# Substitutions in a minibinder against phosphohistidine phosphatase SixA

The target was phosphohistidine phosphatase SixA from a Micrarchaeota archaeon.

Target sequence: MEIYLVQHGEAKPEEEDTERPLSPRGMKETSDIAKKLSFVIQRIPNKIFHSPKLRARQTAEILAKSLNCKTGEIEGLKPLDDPSIIKDKLSSLDSSGTYFFVGHLPNLEKLSSLLLYGTSGKPFVAFRNSAPLCITHRDGTWKLKYYFLPELL

Starting binder: MNYRLYQFSVTLFGRDLLVKIAVTEKDELLIMVFDENGNPYQPLTGEQYKEIHEAAEAVVEELEQ

Modelled complex:
Amino acid sequence: MEIYLVQHGEAKPEEEDTERPLSPRGMKETSDIAKKLSFVIQRIPNKIFHSPKLRARQTAEILAKSLNCKTGEIEGLKPLDDPSIIKDKLSSLDSSGTYFFVGHLPNLEKLSSLLLYGTSGKPFVAFRNSAPLCITHRDGTWKLKYYFLPELL
Amino acid sequence: MNYRLYQFSVTLFGRDLLVKIAVTEKDELLIMVFDENGNPYQPLTGEQYKEIHEAAEAVVEELEQ
């Protein structure tokens, strides 16, 4: 199984728009990253899951356009959700599948630590808006496969 | 977004690795690791990533003094 953890793109501040949609910069950055990722990704994702927040849904829709797959809302990706909610759902997914999870901090930081270290208490992976962190499960172990950071390529 | 960019070479896990770092405005480290051929070195265990992250922190601290 491969999963991609994605912090939503840059959103407008609440003071500008209470729904906090993606900013113009957030839309452009997400689109650029999604296009570049489409040349690197080895498999079409089975699904791009997202939180119910508008900014997460918009991010997932931009990714889905470039990656040619469907989106869906899932419980457990809100900012303050317990990371075990998503972790527990992974056992019901195809063990050879590829999935994206578009969410928020600190949930994604805690989830990445829970998978990589067995505890959500010490996040070592910093998240960048729109950039996908790929974690793979093989032989009973979660490993960081790559972090797609276009600034460092 | 403006990042402070660094890189360093290290021998870890029996390999010569190139570590590239972008330091955010909040002083968080975004890290990619490359093998001796310039390909992304993957996959990493959580413990291997932690070891690389600690080495990267030390290098950034030294270079920014």

Every structure and effect described here was predicted by computation, and no binding was measured.

## Round 1: methionine 32 to glutamine, phenylalanine 34 to leucine

This variant's predicted engagement with the target faded sharply. On the binder's third strand, Met32 had rested against target Leu149, Leu152 and Leu153; glutamine kept only Leu153. Position 34 lost its slight touch on target Leu152. A polar amide probably suited this leucine patch poorly, although neither substitution was tested alone.

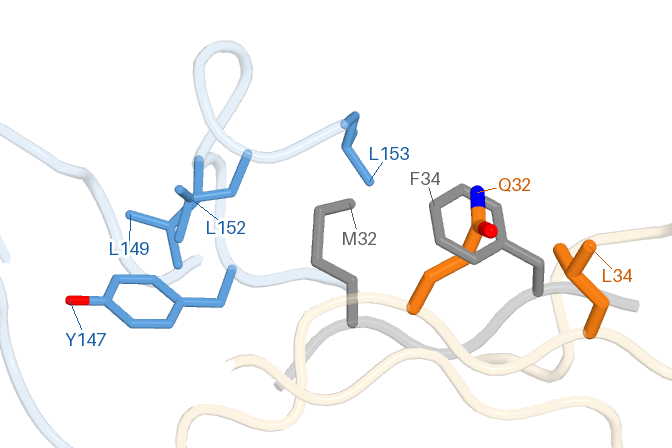
Methionine 32 to glutamine and phenylalanine 34 to leucine near target Leu149, Leu152 and Leu153, with old side chains gray, new ones orange and target residues blue. Each close-up shows one of several predicted models, with close polar atoms joined by dashes; a bond that most other predictions lack is treated as absent in the text.

## Round 2: leucine 30 to lysine, phenylalanine 34 to tyrosine

With both substitutions in place, the binder was predicted to bind far worse. Leu30, also on the third strand, had lain against target Ala126, Arg128 and Leu149. The variant could not be placed reliably. Lysine may have been repelled by the arginine, but tyrosine could also have contributed.

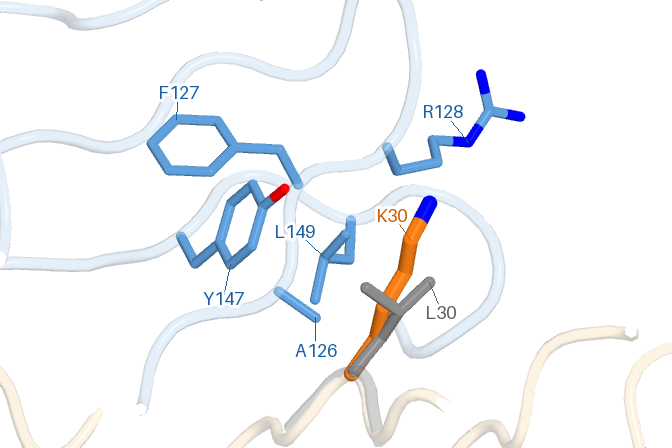
Leucine 30 to lysine, overlaid on the earlier pose, near target Ala126, Arg128 and Leu149.

## Round 3: leucine 30 to glutamate

In the model, this variant associated far less readily than the current lead, still the starting design. No dependable pose emerged, even though glutamate could in principle pair with target Arg128. The site apparently needed leucine's nonpolar surface more than a complementary charge.

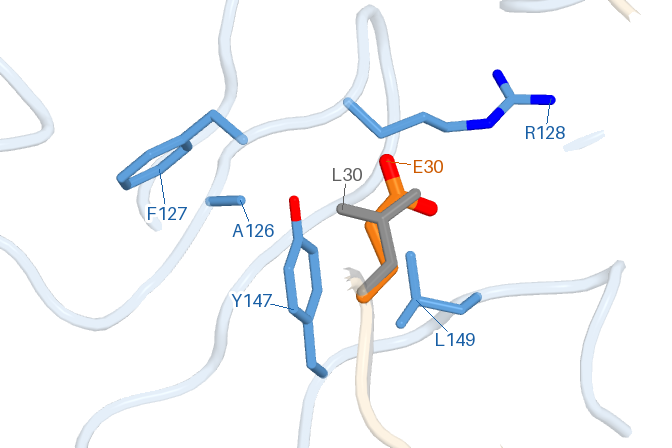
Leucine 30 to glutamate, overlaid on the earlier pose, near target Ala126, Arg128 and Leu149.

## Round 4: tyrosine 41 to aspartate

Predicted engagement intensified, and this variant became the current lead. Tyr41, in a binder loop, had made no lasting contact, whereas aspartate grazed target Lys145. Binder Pro43 also gained contact with that lysine, and binder Met1 with target Arg25. A negative charge near the lysine may have helped, though no salt bridge appeared.

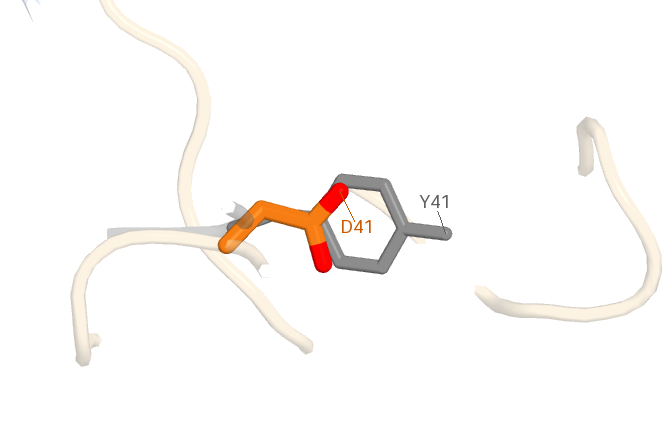
Tyrosine 41 to aspartate, with no target residue close enough to draw.

## Round 5: aspartate 41 to glutamate, tyrosine 49 to isoleucine

With these substitutions, modelled binding was much worse. Glu41 formed a salt bridge with target Lys145. In the binder's helix, however, Tyr49 had covered target Phe124, Val125 and Leu144, while isoleucine met Leu116 and Leu144. Losing the aromatic ring may have outweighed the new charge pair.

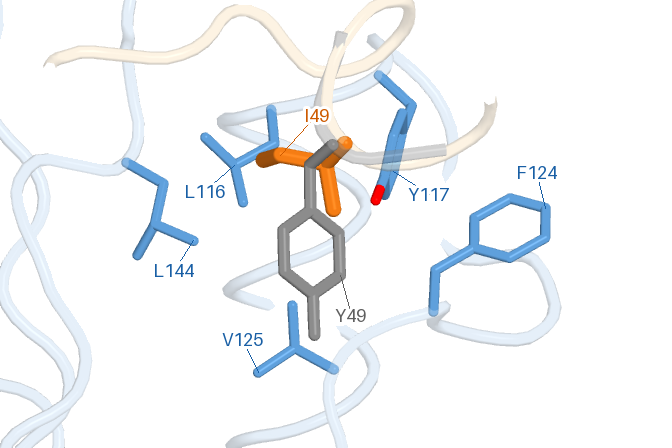
Tyrosine 49 to isoleucine near target Leu116, Phe124, Val125 and Leu144.

## Round 6: leucine 5 to tyrosine, alanine 22 to valine

This variant was predicted to associate less readily than the current lead. Tyr5, on the first strand, pressed on target Leu152, which leucine had only brushed. Val22, on the second, kept alanine's contact with that same residue. Binder Tyr3 lost target Glu151, perhaps because the added bulk crowded this corner.

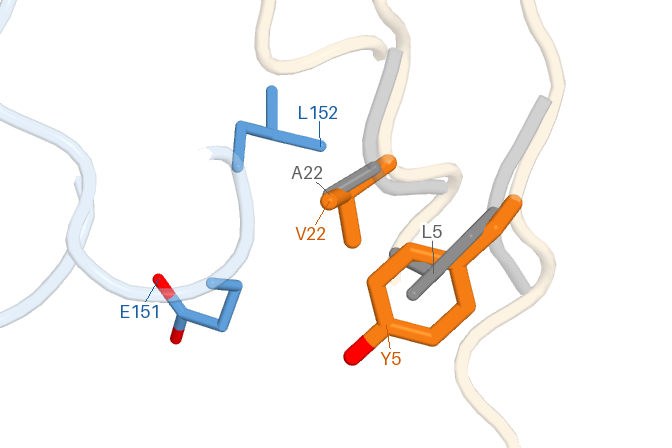
Leucine 5 to tyrosine and alanine 22 to valine near target Glu151 and Leu152.

## Round 7: lysine 20 to isoleucine, glutamate 28 to lysine

Computed engagement fell steeply. Lys20, on the second strand, had leaned on target Leu152. Glu28, on the third, had touched target Ala126 and sat near the like-charged Glu109. Reversing that charge might have seemed helpful, but the variant had no trustworthy pose, and the cause could not be assigned to either substitution.

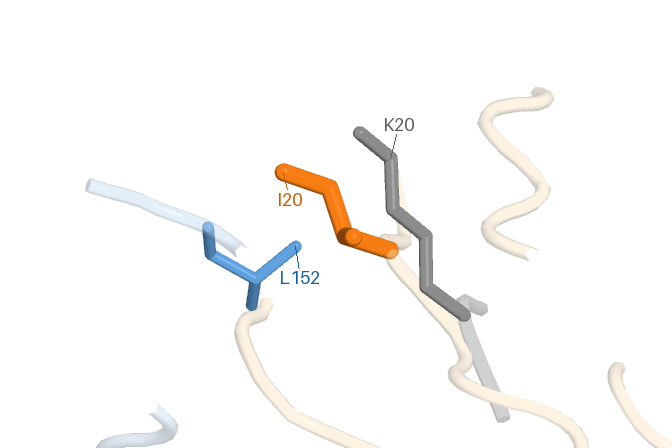
Lysine 20 to isoleucine near target Leu152.

## Round 8: proline 43 to aspartate

With aspartate here, the binder was predicted to bind worse. Pro43, in the loop, had nestled against target Thr136, Lys143 and Lys145. Aspartate exchanged those contacts for a salt bridge to target Arg138 and a backbone hydrogen bond to Leu144. These apparently did not repay the lost packing in this setting.

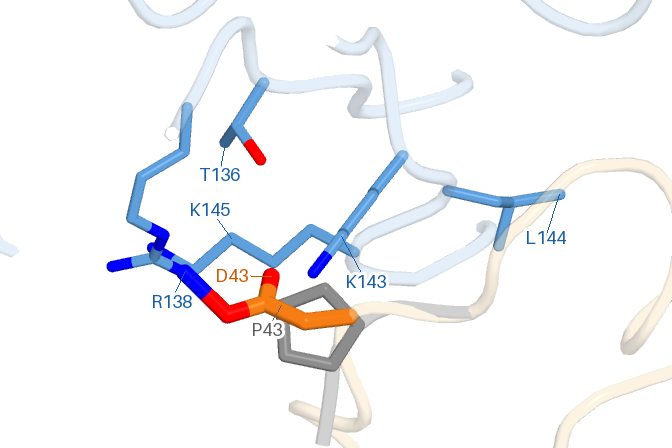
Proline 43 to aspartate near target Thr136, Arg138, Lys143, Leu144 and Lys145.

## Round 9: methionine 1 to glutamine, proline 43 to phenylalanine

The modelled variant associated about as readily as the current lead, which was retained. Gln1, at the binder's tip, preserved the contact with target Arg25. Phe43 kept proline's partners and added target Arg138 and a backbone hydrogen bond to Leu144, while binder His53 lost target Phe124. Gains and losses may have cancelled.

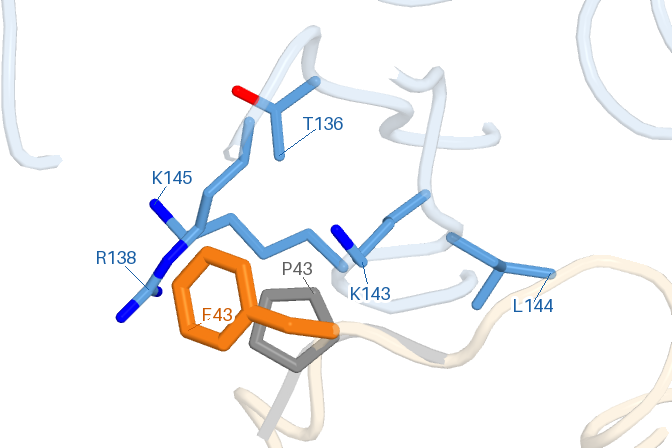
Proline 43 to phenylalanine near target Thr136, Arg138, Lys143, Leu144 and Lys145.

## Round 10: isoleucine 31 to methionine

Predicted engagement weakened. Both side chains only skimmed target Tyr147, Leu149 and Leu152, and binder Glu28 lost target Ala126. These contacts explained little; isoleucine's branched shape may have supported the third strand better.

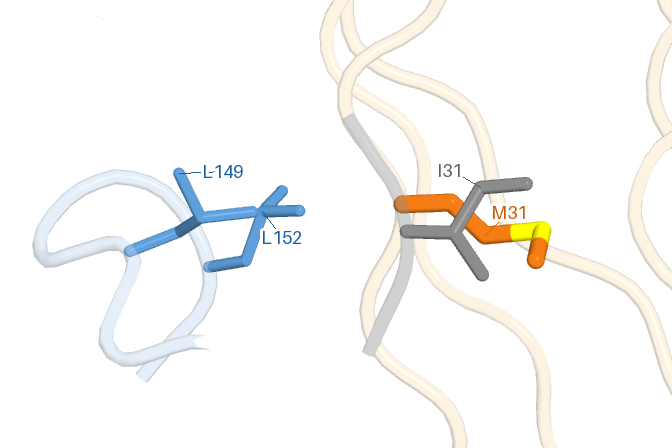
Isoleucine 31 to methionine near target Leu149 and Leu152.

## Round 11: phenylalanine 34 to glutamine

With glutamine here, computed binding was about the same, and the current lead stood. A faint contact with target Leu152 gave way to an equally faint one with Tyr146. This tolerance suggested that positions 32 and 30, more than 34, explained the losses in rounds 1 and 2.

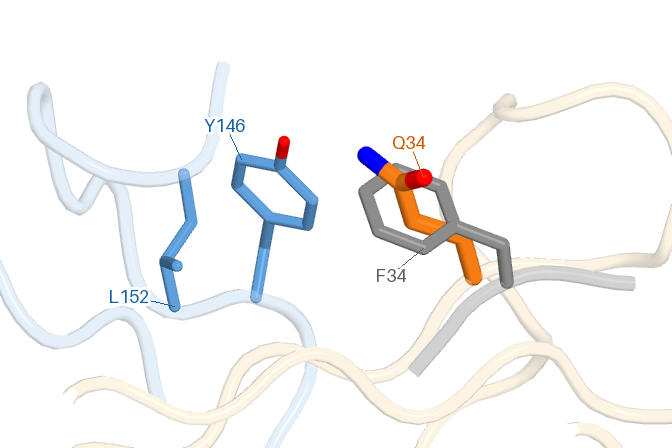
Phenylalanine 34 to glutamine near target Tyr146 and Leu152.

## Round 12: leucine 5 to phenylalanine

This variant was expected to associate about as readily as the current lead and was not adopted. The ring settled against target Glu151 and Leu152, both barely reached by leucine, while binder Glu28 lost target Ala126. Closer packing at position 5 brought no net benefit.

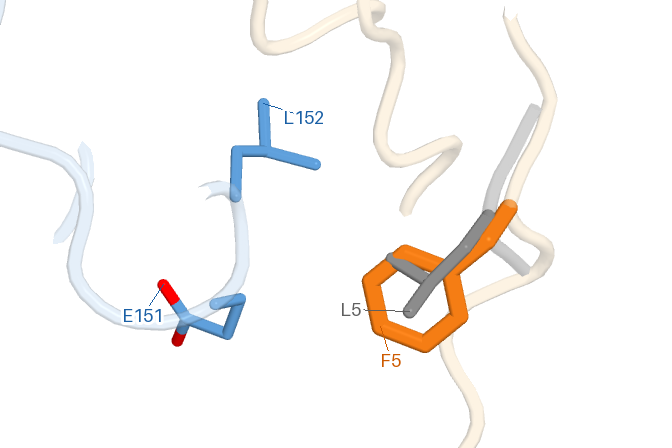
Leucine 5 to phenylalanine near target Glu151 and Leu152.

## Round 13: leucine 5 to phenylalanine, lysine 50 to aspartate

Modelled engagement faded markedly. Phe5 repeated its contacts and had been neutral alone, which implicated the helix substitution. Asp50 kept lysine's contact with target Phe124 and added packing and a hydrogen bond with Tyr117. Despite these gains, a short, negative side chain may have suited the aromatic patch less than lysine's long hydrocarbon stem.

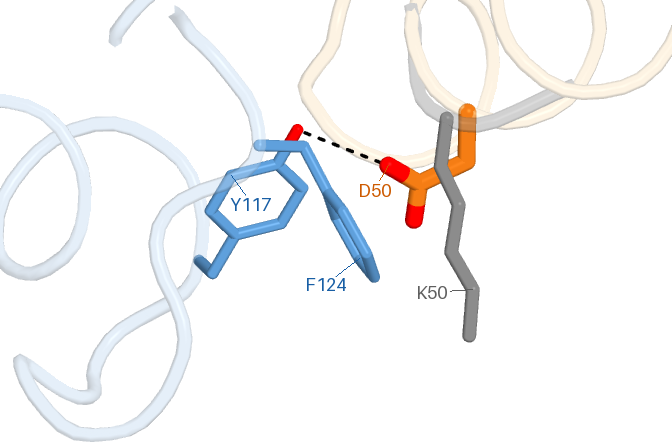
Lysine 50 to aspartate near target Tyr117 and Phe124.

## Round 14: isoleucine 31 to methionine, proline 43 to histidine

With this pair in place, predicted binding was far worse. Met31 again made only glancing contacts. His43 held none of proline's target partners, and binder Thr45 and Tyr49 lost target Lys143 and Phe124, respectively. Since Met31 alone had cost less, histidine probably deepened the loss.

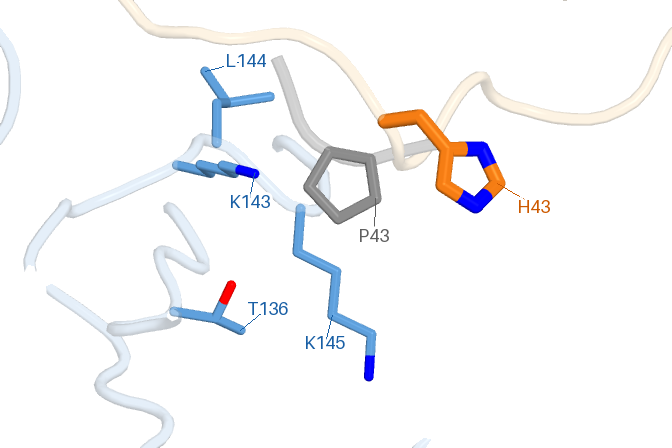
Proline 43 to histidine near target Thr136, Lys143, Leu144 and Lys145.

## Round 15: leucine 44 to phenylalanine

In the prediction, this variant associated less readily than the current lead. The loop's backbone hydrogen bond to target Leu144 survived, and only binder Met1's contact with target Arg25 disappeared. The local contacts did not explain the decline.

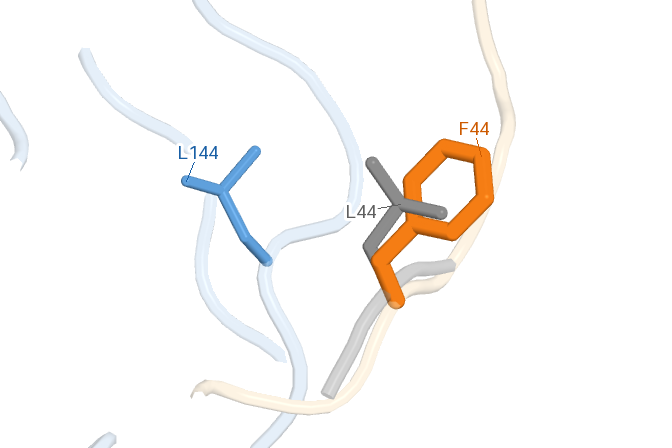
Leucine 44 to phenylalanine near target Leu144.

## Round 16: proline 40 to methionine, proline 43 to aspartate

Predicted engagement strengthened, and this variant, retaining Asp41, became the current lead. Binder Pro40 had made no stable contact, but methionine reached from the loop to target Val40, Tyr146 and Phe148. Asp43 again traded proline's packing for a salt bridge to target Arg138, and binder Leu30 and Met32 gained target Tyr147. Because Asp43 alone had been unfavorable, the new hydrophobic contacts probably drove the gain, although Met40 was never tested separately.

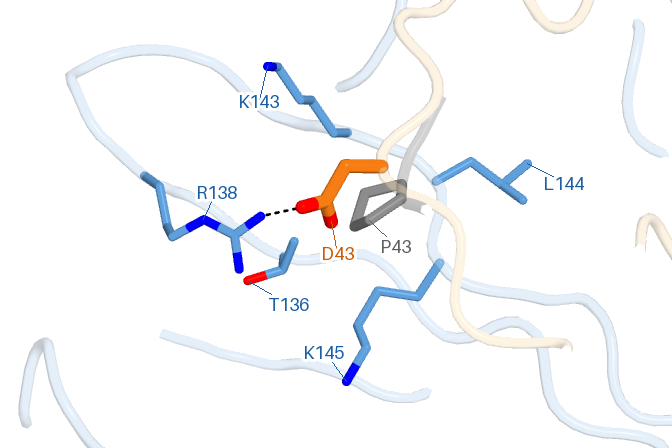
Proline 43 to aspartate near target Thr136, Arg138, Lys143, Leu144 and Lys145.

## Round 17: leucine 30 to glutamate, glutamine 42 to methionine

With these substitutions, the binder was expected to bind far worse. Leu30 had contacted target Ala126, Arg128, Tyr147 and Leu149, and the loop backbone at Gln42 had hydrogen-bonded to target Lys145. No credible pose remained. Glu30 alone had done the same in round 3, so methionine's effect was unknown.

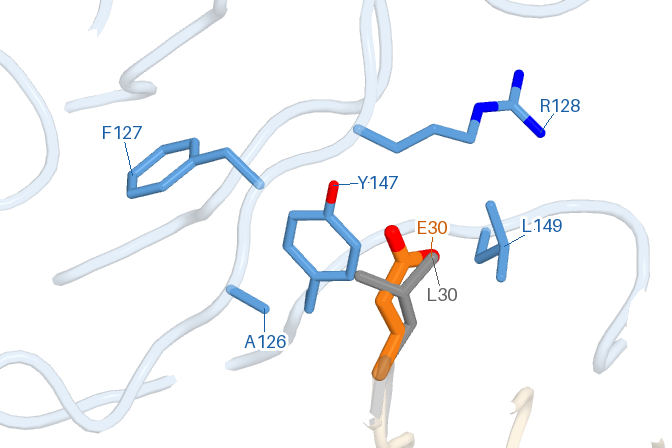
Leucine 30 to glutamate, overlaid on the earlier pose, near target Ala126, Arg128, Tyr147 and Leu149.

## What the predictions favored

The best design came from round 16 and carried proline 40 to methionine, tyrosine 41 to aspartate and proline 43 to aspartate. It was predicted to bind far better than the start, with a confidently modelled interface.

Final binder: MNYRLYQFSVTLFGRDLLVKIAVTEKDELLIMVFDENGNMDQDLTGEQYKEIHEAAEAVVEELEQ

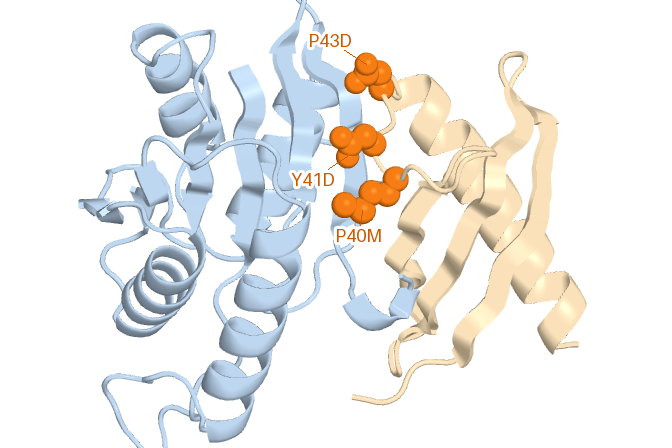
The final complex, with the target pale blue, the binder pale orange and the substituted side chains as orange spheres.

The predictions favored nonpolar side chains at binder positions 30 and 32, against the target surface around Tyr147, Leu149 and Leu152. In the binder's loop, they favored hydrophobic Met40 reaching target Val40, Tyr146 and Phe148, with Asp41 salt-bridged to target Lys145. Asp43, facing target Arg138, was favored only alongside Met40. Backbone hydrogen bonds from binder positions 42 and 44 tied this loop to target Lys145 and Leu144. In the helix, aromatic Tyr49 and long-chained Lys50 were best left against target Phe124.

Binder positions 5 and 34 tolerated some change without benefit. The predictions argued against charge at position 30, methionine at 31, phenylalanine at 44 and aspartate at 50, and, less certainly, against glutamine at 32, histidine at 43 and isoleucine at 49. New polar contacts were generally a poor trade for established packing.